The target was a WYL domain-containing protein from Myxococcota.

Target sequence: MHADHQVFLDAIAAKRKLSVRFFDRKKNKERVVTCAPLDFGPLRGELEPVDRYQLWDLEGKRKPLNIPLLPADVVTMTPLDDTFDPATIITWAFKPGAWRVPRDWAEFS

Starting antibody Fv, numbered sequentially along each chain: VH: QVQLKQSGPGLVAPSQSLSITCTVSGFEYIPPLVSWVRQPPGKGLEWLGVIEGKDEKDYNSALKSRLTISKDNSKSQVFLKMNSLQSEDTARYYCASEDFMDNAMEYWGQGTSVTVSA VL: DVLMTQSPLSLPVSLGDQASISCRSSQSLDRDYIDYLLEWYLQKPGQSPKLLIYKDDIRYSGVPNRFSGSGSGTDFTLKISRVEAEDLGVYYCFQGSHEPYTFGGGTKLEIK

Predicted starting complex, target first:
């Protein structure tokens, strides 16, 4: 887990945007993204599951907009004043119980 | 568990249209994005297009004028339509789907063999 | 459009050999973020393609650990540490970083 893990969980609960600074190992540089926190857990199809911060790029222009980050690659996670609407992210039928981190997102819980 | 089942015609006359249906079942939570891929006999795979989220679509640039991808969420079906078929369109046509979080074509239909004969 | 060039086109091996398949893109597959949307698929005769590796180096569930992916930018490699009979078939790389998405031409892994 990253030191800012509780910041991430609190942002899910509050539907709060995050500014996440992380190290991009393949490009050997730090990057910053404005995102919505979605979950903390492994990729569904991953053979050897490793927990990742599942982020949604709120400023991205090309799909897919999800960014799965290993905790070791996160530098900081900082809450922003702005909130996000889960309905703008989850745009097709959603089955409750999909998330590992519990939340009250109404029909998207 | 997850299954993609395809239906559609196998033999098509030149200049006619092709319609293939992909029926998706077995997803327990977030429904997938669906891509279409074809493979001419003895040749490689060719990506045709994708239908995403709120019916956003993207197509192979060389085929774009002849392709339409659509869906009916109430029936869990995705449709491929291709117009003005020529012999070069003879191929096996696949639908494939991806999980919202993985972003890869994890599940594939059995394929529909389409022959365009003179 | 991004051209994906695979080499070799045919790779004859003995069982137990190490195999290495190359995929090169005509443009960088870099995105604004970590993930290269570079995938490897295996198609056995008479079957639909099957996902092996996605996001460049992540093995899909059920894929043996003898398969590994690596690379960055324009150059990507699939390695098989010890080829087994079930590994025979045609391997395709695929990029999802730039629309329209594209496959490589394929590499046939076959017995000498």
């Amino acid at each position: 887990m990253h030191a800012d893990h509780q910041v991430f969980l609190d942002a899910i609960a509050a539907k709060r945007k995050l500014s996440v600074r992380f190290f991009d190992r393949k490009k050997n540089k730090e990057r910053v993204v404005t995102c919505a926190p979605l979950d903390f857990g492994p990729l569904r199809g991953e053979l050897e599951p490793v927990d990742r911060y599942q982020l949604w790029d709120l400023e991205g222009k090309r799909k897919p907009l999800n960014i799965p980050l290993l905790p070791a690659d996160v530098v900081t996670m900082t809450p922003l004043d702005d909130t996000f609407d889960p309905a703008t992210i989850i745009t097709w039928a959603f089955k409750p119980g999909a998330w590992r981190v519990p939340r009250d997102w109404a029909e998207f819980s | 568990q997850v299954q993609l089942k395809q239906s559609g015609p196998g033999l098509v006359a030149p200049s006619q249209s092709l319609s293939i249906t992909c029926t998706v079942s077995g997803f327990e939570y977030i429904p997938p994005l669906v891509s279409w891929v074809r493979q001419p006999p003895g040749k490689g795979l060719e990506w045709l297009g994708v239908i995403e989220g709120k019916d956003e679509k993207d197509y192979n640039s060389a085929l774009k004028s002849r392709l339409t991808i659509s869906k009916d969420n109430s029936k869990s079906q995705v449709f491929l339509k291709m117009n003005s078929l020529q012999s070069e369109d003879t191929a096996r046509y696949y639908c494939a789907s991806e999980d919202f979080m993985d972003n890869a074509m994890e599940y594939w239909g059995q394929g529909t063999s389409v022959t365009v004969s003179a | 459009d991004v051209l994906m060039t695979q080499s070799p086109l045919s790779l004859p091996v003995s069982l137990g050999d190490q195999a290495s398949i190359s995929c090169r893109s005509s443009q960088s597959l870099d995105r604004d973020y970590i993930d290269y949307l570079l995938e490897w698929y295996l198609q056995k005769p008479g079957q639909s393609p099957k996902l092996l590796i996605y996001k460049d180096d992540i093995r899909y569930s059920g894929v043996p650990n003898r398969f590994s992916g690596s690379g960055s930018g324009t150059d990507f490699t699939l390695k098989i540490s010890r080829v087994e009979a079930e590994d025979l078939g045609v391997y395709y790389c695929f990029q999802g970083s730039h629309e329209p998405y594209t496959f490589g031409g394929g590499t046939k892994l076959e017995i000498k």

All structures and outcomes described here were computed by a model, and none has been tested experimentally.

The first candidate changed VH glycine 53 to proline, VL tyrosine 33 to phenylalanine and VL isoleucine 34 to threonine. VH Gly53 had grazed the target's Thr91 and Trp92, VL Tyr33 had packed against Phe22, Val33 and Ile67, and VL Ile34 had made no stable contact (residues without a VH or VL label are the target's). Predicted affinity decreased sharply. The complex could not be modelled reliably, so no single change could be blamed.

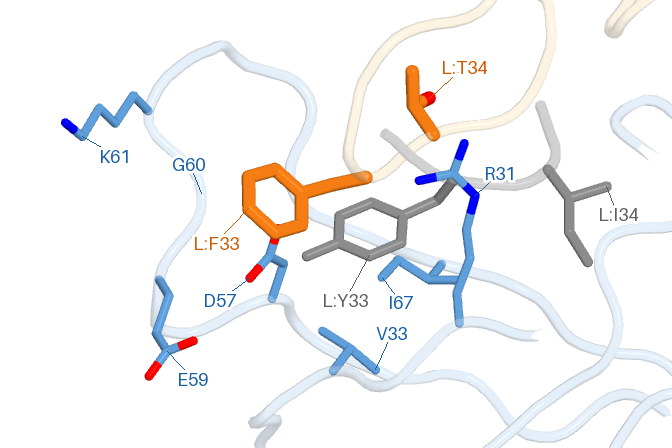
VL tyrosine 33 to phenylalanine and isoleucine 34 to threonine, overlaid on the earlier pose near Arg31, Val33 and Ile67, with old side chains gray, new ones orange and target residues blue. Here and below, any dashes link polar atoms that lie close in one sampled model; the description keeps to bonds found in a majority of the models.

Again from the starting design, VH tyrosine 29 went to arginine and VL aspartate 56 to glycine. The tyrosine had hydrogen-bonded to Arg44 and rested against it and Ala98, while the aspartate had formed a salt bridge with Lys26. Predicted affinity decreased. The arginine kept only Ala98, and the glycine lost the salt bridge. Both changes made the binder more positive beside basic target residues, a plausible cost.

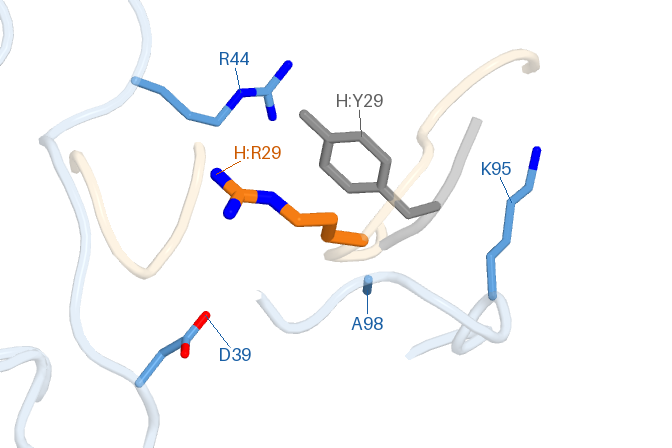
VH tyrosine 29 to arginine, with Arg44, Lys95 and Ala98.

The next candidate changed VL tyrosines 33 and 36 to arginine and VL aspartate 57 to tryptophan. VL Tyr33 had occupied the Phe22 patch, VL Tyr36 had lain against Lys26, and the aspartate had brushed that same lysine. The decrease in predicted affinity was large, and no dependable pose emerged. Adding positive charge beside a hydrophobic patch and a lysine may have been responsible.

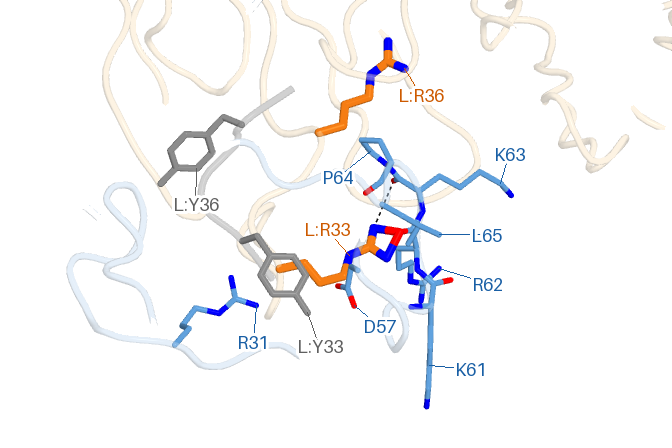
VL tyrosines 33 and 36 to arginine, with Arg31, Asp57, Arg62 and Lys63.

VL isoleucine 34 to tyrosine was paired with VL tyrosine 60 to serine. Only the latter position had held a steady contact, against Gly45. This candidate decreased predicted affinity. VL Tyr34 reached Phe22, Asp24 and Ile67, but the serine left Gly45 and the pose shifted, breaking VH contacts with Arg44, Thr91 and Lys63. The new packing apparently did not repay those losses.

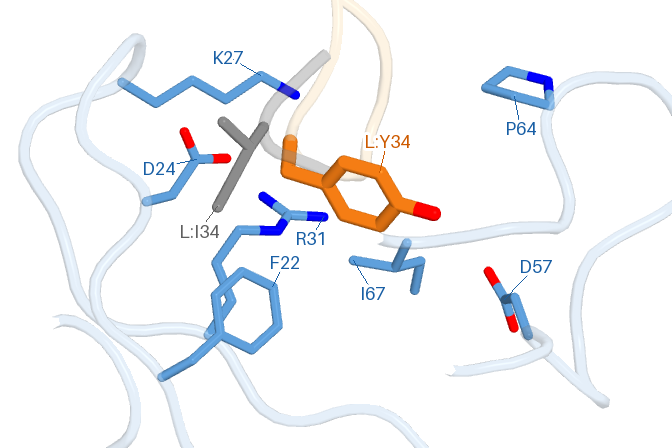
VL isoleucine 34 to tyrosine, with Phe22, Asp24 and Ile67.

VL tyrosine 54 to valine was tested alone. This framework tyrosine had packed on Leu43 and Gly45 and hydrogen-bonded to the Glu46 backbone. Predicted affinity decreased. Valine, short and lacking a hydroxyl, made no lasting contact, suggesting that this target loop needed the tyrosine's reach.

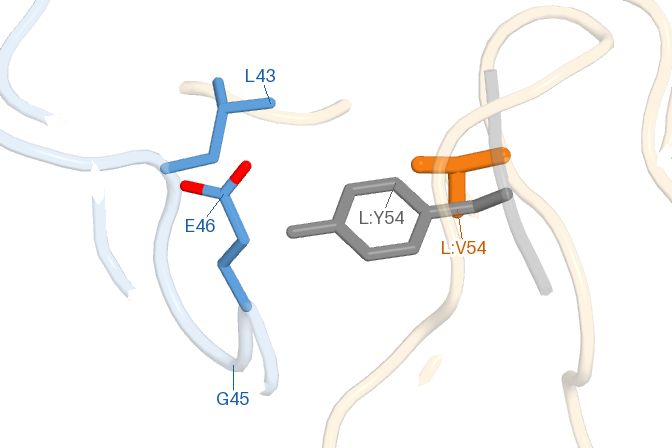
VL tyrosine 54 to valine, with Leu43, Gly45 and Glu46.

In VH, proline 31 then went to isoleucine, proline 32 to tyrosine and phenylalanine 100 to proline. VH Pro31 had sat against Trp92, VH Pro32 had made no consistent contact, and VH Phe100 had packed on Trp56 and Trp92. Predicted affinity increased, and this candidate became the current lead. The contacts did not explain the gain: the isoleucine and new proline only skimmed the target around Trp92, and the tyrosine had no steady partner. Moving prolines may have altered the shapes of CDR-H1 and CDR-H3.

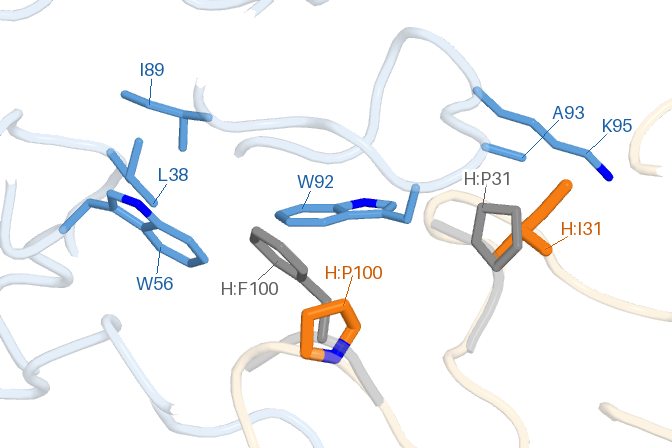
VH phenylalanine 100 to proline and proline 31 to isoleucine, with Trp56, Trp92 and Ala93.

On that background came VH aspartate 102 to asparagine. The aspartate had hydrogen-bonded to the backbone of Arg44 and Gly45. The change decreased predicted affinity. Asparagine kept only the Arg44 bond, and VL Tyr54 traded its bond to Glu46 for one to Arg44. A carboxylate, which accepts hydrogen bonds through both oxygens, probably suited this backbone better than an amide.

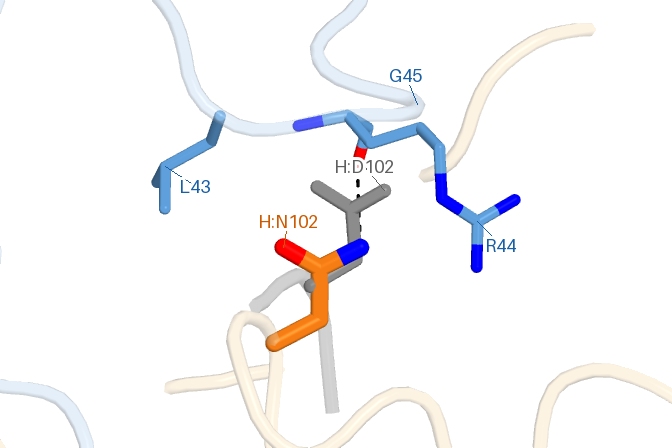
VH aspartate 102 to asparagine, with Leu43, Arg44 and Gly45.

Another candidate combined VH aspartate 99 to serine, VH proline 100 to lysine and VL arginine 59 to glycine. The aspartate had been salt-bridged to Arg44, the proline had lightly touched Asn66 and Trp92, and the arginine had packed on Leu47 with a backbone-to-backbone hydrogen bond. Predicted affinity decreased steeply. Serine and glycine retained only faint contact, while the lysine lay against Trp56 and Lys63. Weakening the hold on the Arg44 loop while bringing like charges together could account for this.

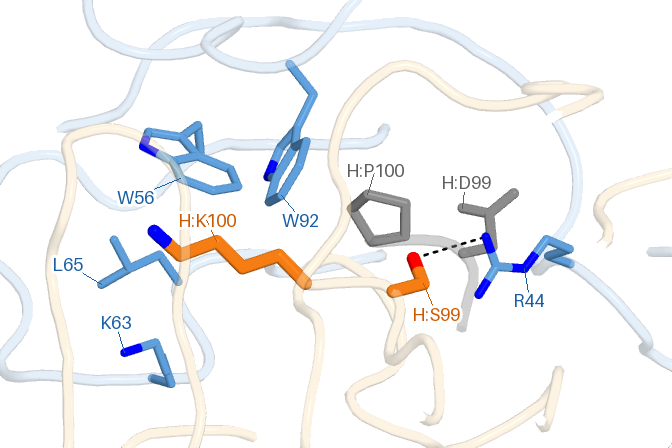
VH proline 100 to lysine and aspartate 99 to serine, with Arg44, Trp56 and Lys63.

VL aspartate 35, which had only glancing contact with Lys26, was changed to tyrosine. Predicted affinity increased, making this the current lead. The tyrosine packed on Pro68 and hydrogen-bonded to the Asn66 backbone, while its own backbone bonded to Lys27. Nearby, VL Asp32 and VL Ile34 gained backbone bonds to Lys27 and Asp24. The long, hydroxyl-tipped ring seemed to seat CDR-L1 as a whole more closely.

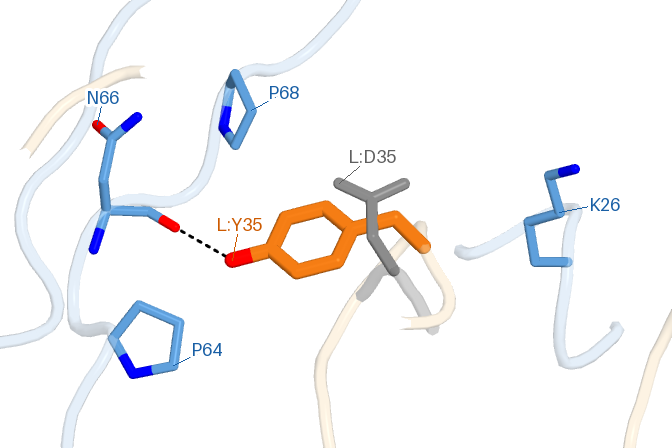
VL aspartate 35 to tyrosine, with Lys26, Asn66 and Pro68.

Next was VL tyrosine 33 to glycine, at a residue then packed against Phe22, Arg31, Val33 and Ile67. Predicted affinity decreased. Glycine offered only a backbone bond to Arg31, and the recently gained bonds from VL Asp32 and VL Ile34 disappeared. The ring probably both covered the hydrophobic patch and steadied its own loop.

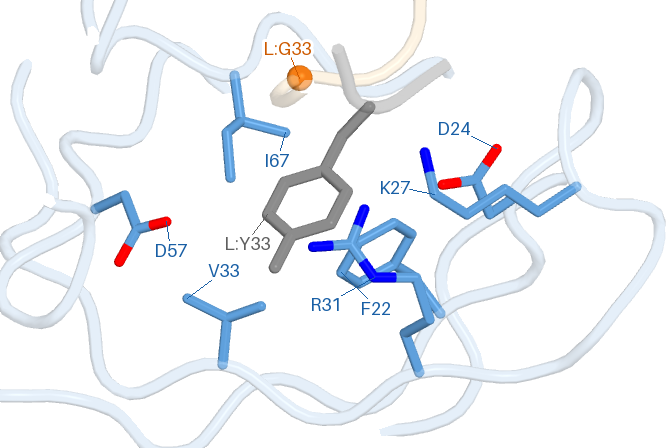
VL tyrosine 33 to glycine, with Phe22, Arg31, Val33 and Ile67.

VH isoleucine 30 to proline came together with VH aspartate 102 to serine. The isoleucine had packed on Trp92 and Phe94, and the aspartate had held the Arg44 and Gly45 backbone. A decrease in predicted affinity followed. Proline met Ala93 instead of the aromatic rings, and serine scarcely reached Arg44; either loss might have mattered.

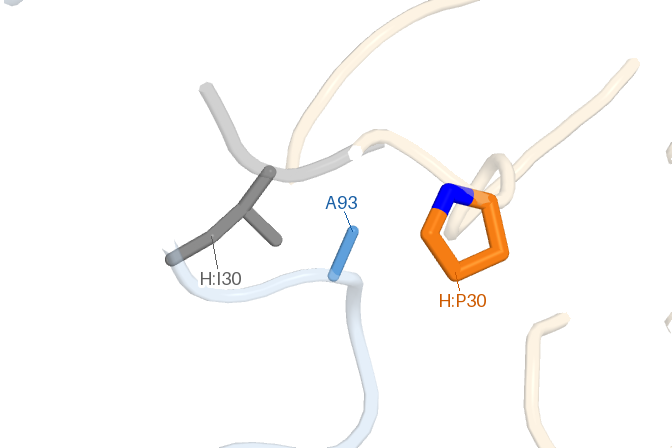
VH isoleucine 30 to proline beside Ala93, with the old binder overlaid on the new pose.

The following candidate changed VH glycine 53 to serine and VH methionine 101 to phenylalanine. The glycine had just brushed Thr91, while the methionine had packed on Leu38 and Gln54 and made a backbone bond to Asn66. Predicted affinity increased, and both changes entered the current lead. Serine hydrogen-bonded to Lys63 and Thr91. Phenylalanine kept the methionine's contacts and added packing on Asn66, Trp92 and Trp99, apparently filling an aromatic pocket more completely. Their separate contributions remained unknown.

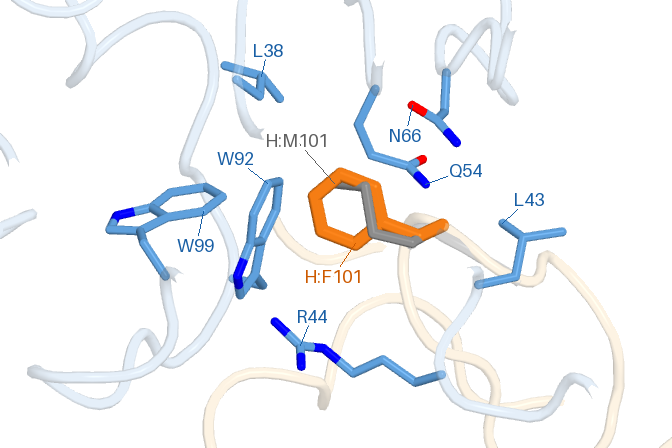
VH methionine 101 to phenylalanine, with Leu38, Gln54, Asn66, Trp92 and Trp99.

VH glutamate 52, by then salt-bridged to Lys63, went to tryptophan. Predicted affinity was essentially unchanged, and the current lead was kept. Tryptophan only grazed Arg62 and Lys63, but VH Glu98 took over the salt bridge, which may have compensated.

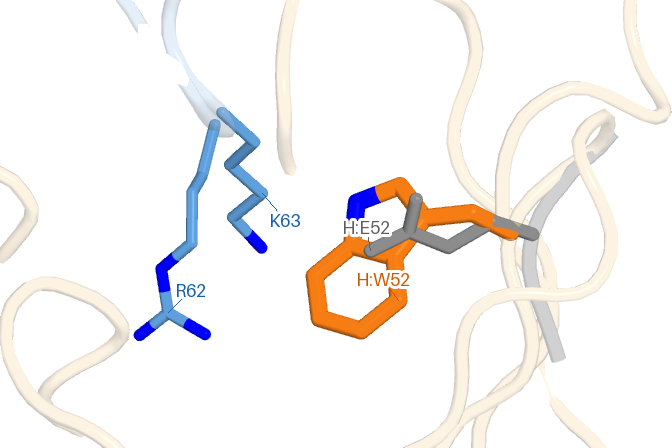
VH glutamate 52 to tryptophan, with Arg62 and Lys63.

VH aspartate 102 to asparagine was tried on this newer background, where the aspartate bonded only to the Gly45 backbone. Once more, predicted affinity decreased. Asparagine turned to Arg44, and VL Tyr54 lost its contacts with Leu43, Gly45 and Glu46. The aspartate thus appeared to help position the target loop against VL as well.

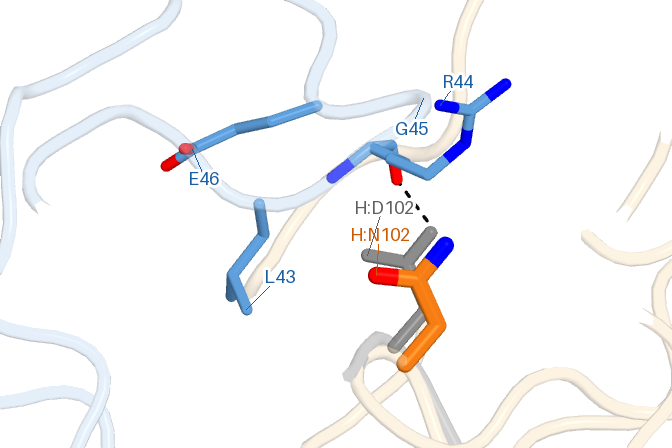
VH aspartate 102 to asparagine, with Leu43, Arg44, Gly45 and Glu46.

VH asparagine 103 to phenylalanine was combined with VL tyrosine 33 to glycine. The asparagine had rested on Pro64, and the tyrosine on the patch around Phe22 and Ile67. Predicted affinity decreased greatly. Phenylalanine contacted Lys63 and Pro64, but VH Tyr32 lost the packing it had acquired on Lys63, and VH Phe101 lost its bond to Asn66. Glycine again left the patch uncovered, so disruption in both chains probably added up.

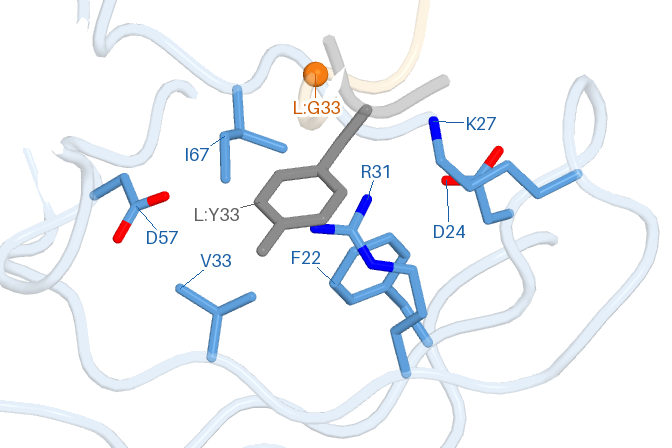
VL tyrosine 33 to glycine, with Phe22, Lys27, Val33 and Ile67.

VH asparagine 103 to phenylalanine, at the Pro64 contact, was also paired with VL isoleucine 34 to valine. That isoleucine now packed on Phe22, Asp24, Ile67, Pro68 and Leu69. Here predicted affinity decreased. Valine preserved all those contacts and phenylalanine stayed on Pro64, but VH Tyr32 left Lys63 and VH Ser53 left Thr91, pointing tentatively to the VH change.

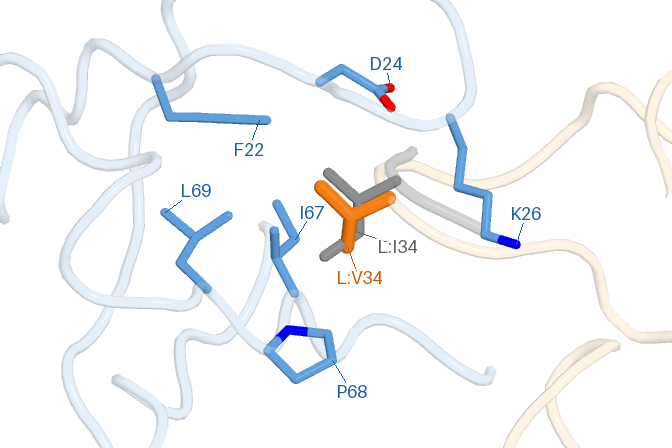
VL isoleucine 34 to valine, with Phe22, Asp24, Ile67, Pro68 and Leu69.

A further candidate carried only VH asparagine 103 to phenylalanine, again replacing the side chain on Pro64. By itself it decreased predicted affinity. The ring packed on Lys63 and Pro64, and the same VH Tyr32 and VH Ser53 contacts vanished. Its bulk likely crowded the Lys63 region and displaced neighbouring binder loops.

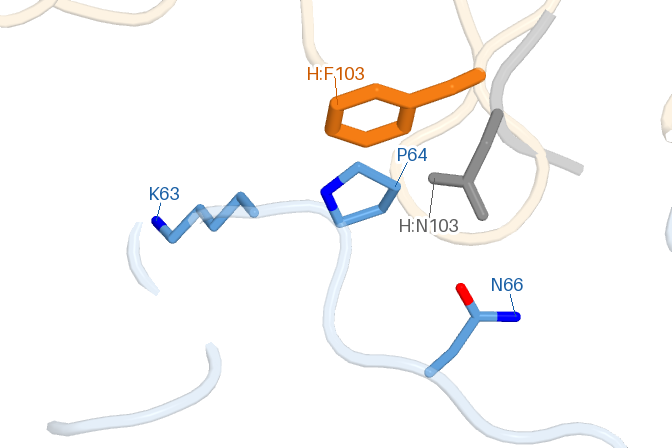
VH asparagine 103 to phenylalanine, with Lys63, Pro64 and Asn66.

VH proline 100 to isoleucine was tested with VH aspartate 102 to tyrosine. The proline had by now settled against Trp56 and Trp92, and the aspartate bonded to Gly45. Predicted affinity showed a large decrease. Isoleucine packed on Leu38 and Trp56, and tyrosine on Leu43 and Arg44 with a bond to the Arg44 backbone. The Gly45 bond was gone, however, and VH Phe101 no longer packed on Trp92. Larger neighbours may have pushed that phenylalanine out of position.

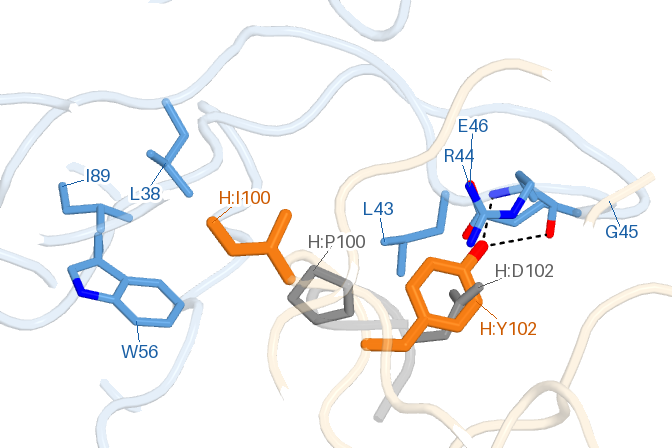
VH proline 100 to isoleucine and aspartate 102 to tyrosine, with Leu38, Arg44, Gly45 and Trp56.

The best design was therefore the lead carrying VH Ile31, Tyr32, Ser53, Pro100 and Phe101 together with VL Tyr35. Its predicted affinity had increased greatly over the start, and its interface was modelled with confidence.

Final sequence: VH: QVQLKQSGPGLVAPSQSLSITCTVSGFEYIIYLVSWVRQPPGKGLEWLGVIESKDEKDYNSALKSRLTISKDNSKSQVFLKMNSLQSEDTARYYCASEDPFDNAMEYWGQGTSVTVSA VL: DVLMTQSPLSLPVSLGDQASISCRSSQSLDRDYIYYLLEWYLQKPGQSPKLLIYKDDIRYSGVPNRFSGSGSGTDFTLKISRVEAEDLGVYYCFQGSHEPYTFGGGTKLEIK

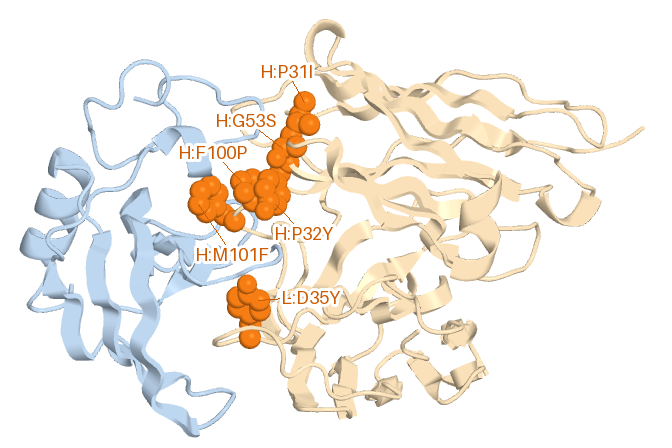
The final complex, with the target pale blue, the binder pale orange and side chains that differ from the start as orange spheres.

For this target, the predictions favored aromatic side chains on the hydrophobic surfaces: VH Phe101 among Leu38, Trp92 and Trp99, VL Tyr33 over Phe22, Val33 and Ile67, and VL Tyr35 on Pro68, with aliphatic VL Ile34 alongside. The loop from Leu43 to Glu48 was best held through its backbone, by VH Asp102, VL Tyr54 and the main chain of CDR-L2. Near Lys63, Pro64 and Thr91, the best design used small polar residues, VH Ser53 and Asn103, with VH Tyr32 and a compact VH Pro100 against Trp56 and Trp92. Acidic side chains met Lys26 and Lys63, although VH Glu52 was replaceable.

The predictions disfavored removing the ring at VL 33 or VL 54, replacing VH Asp102, and placing a bulky ring at VH 103. Added positive charge near the target's lysines and arginines also looked unfavorable, though it was tested only alongside other changes.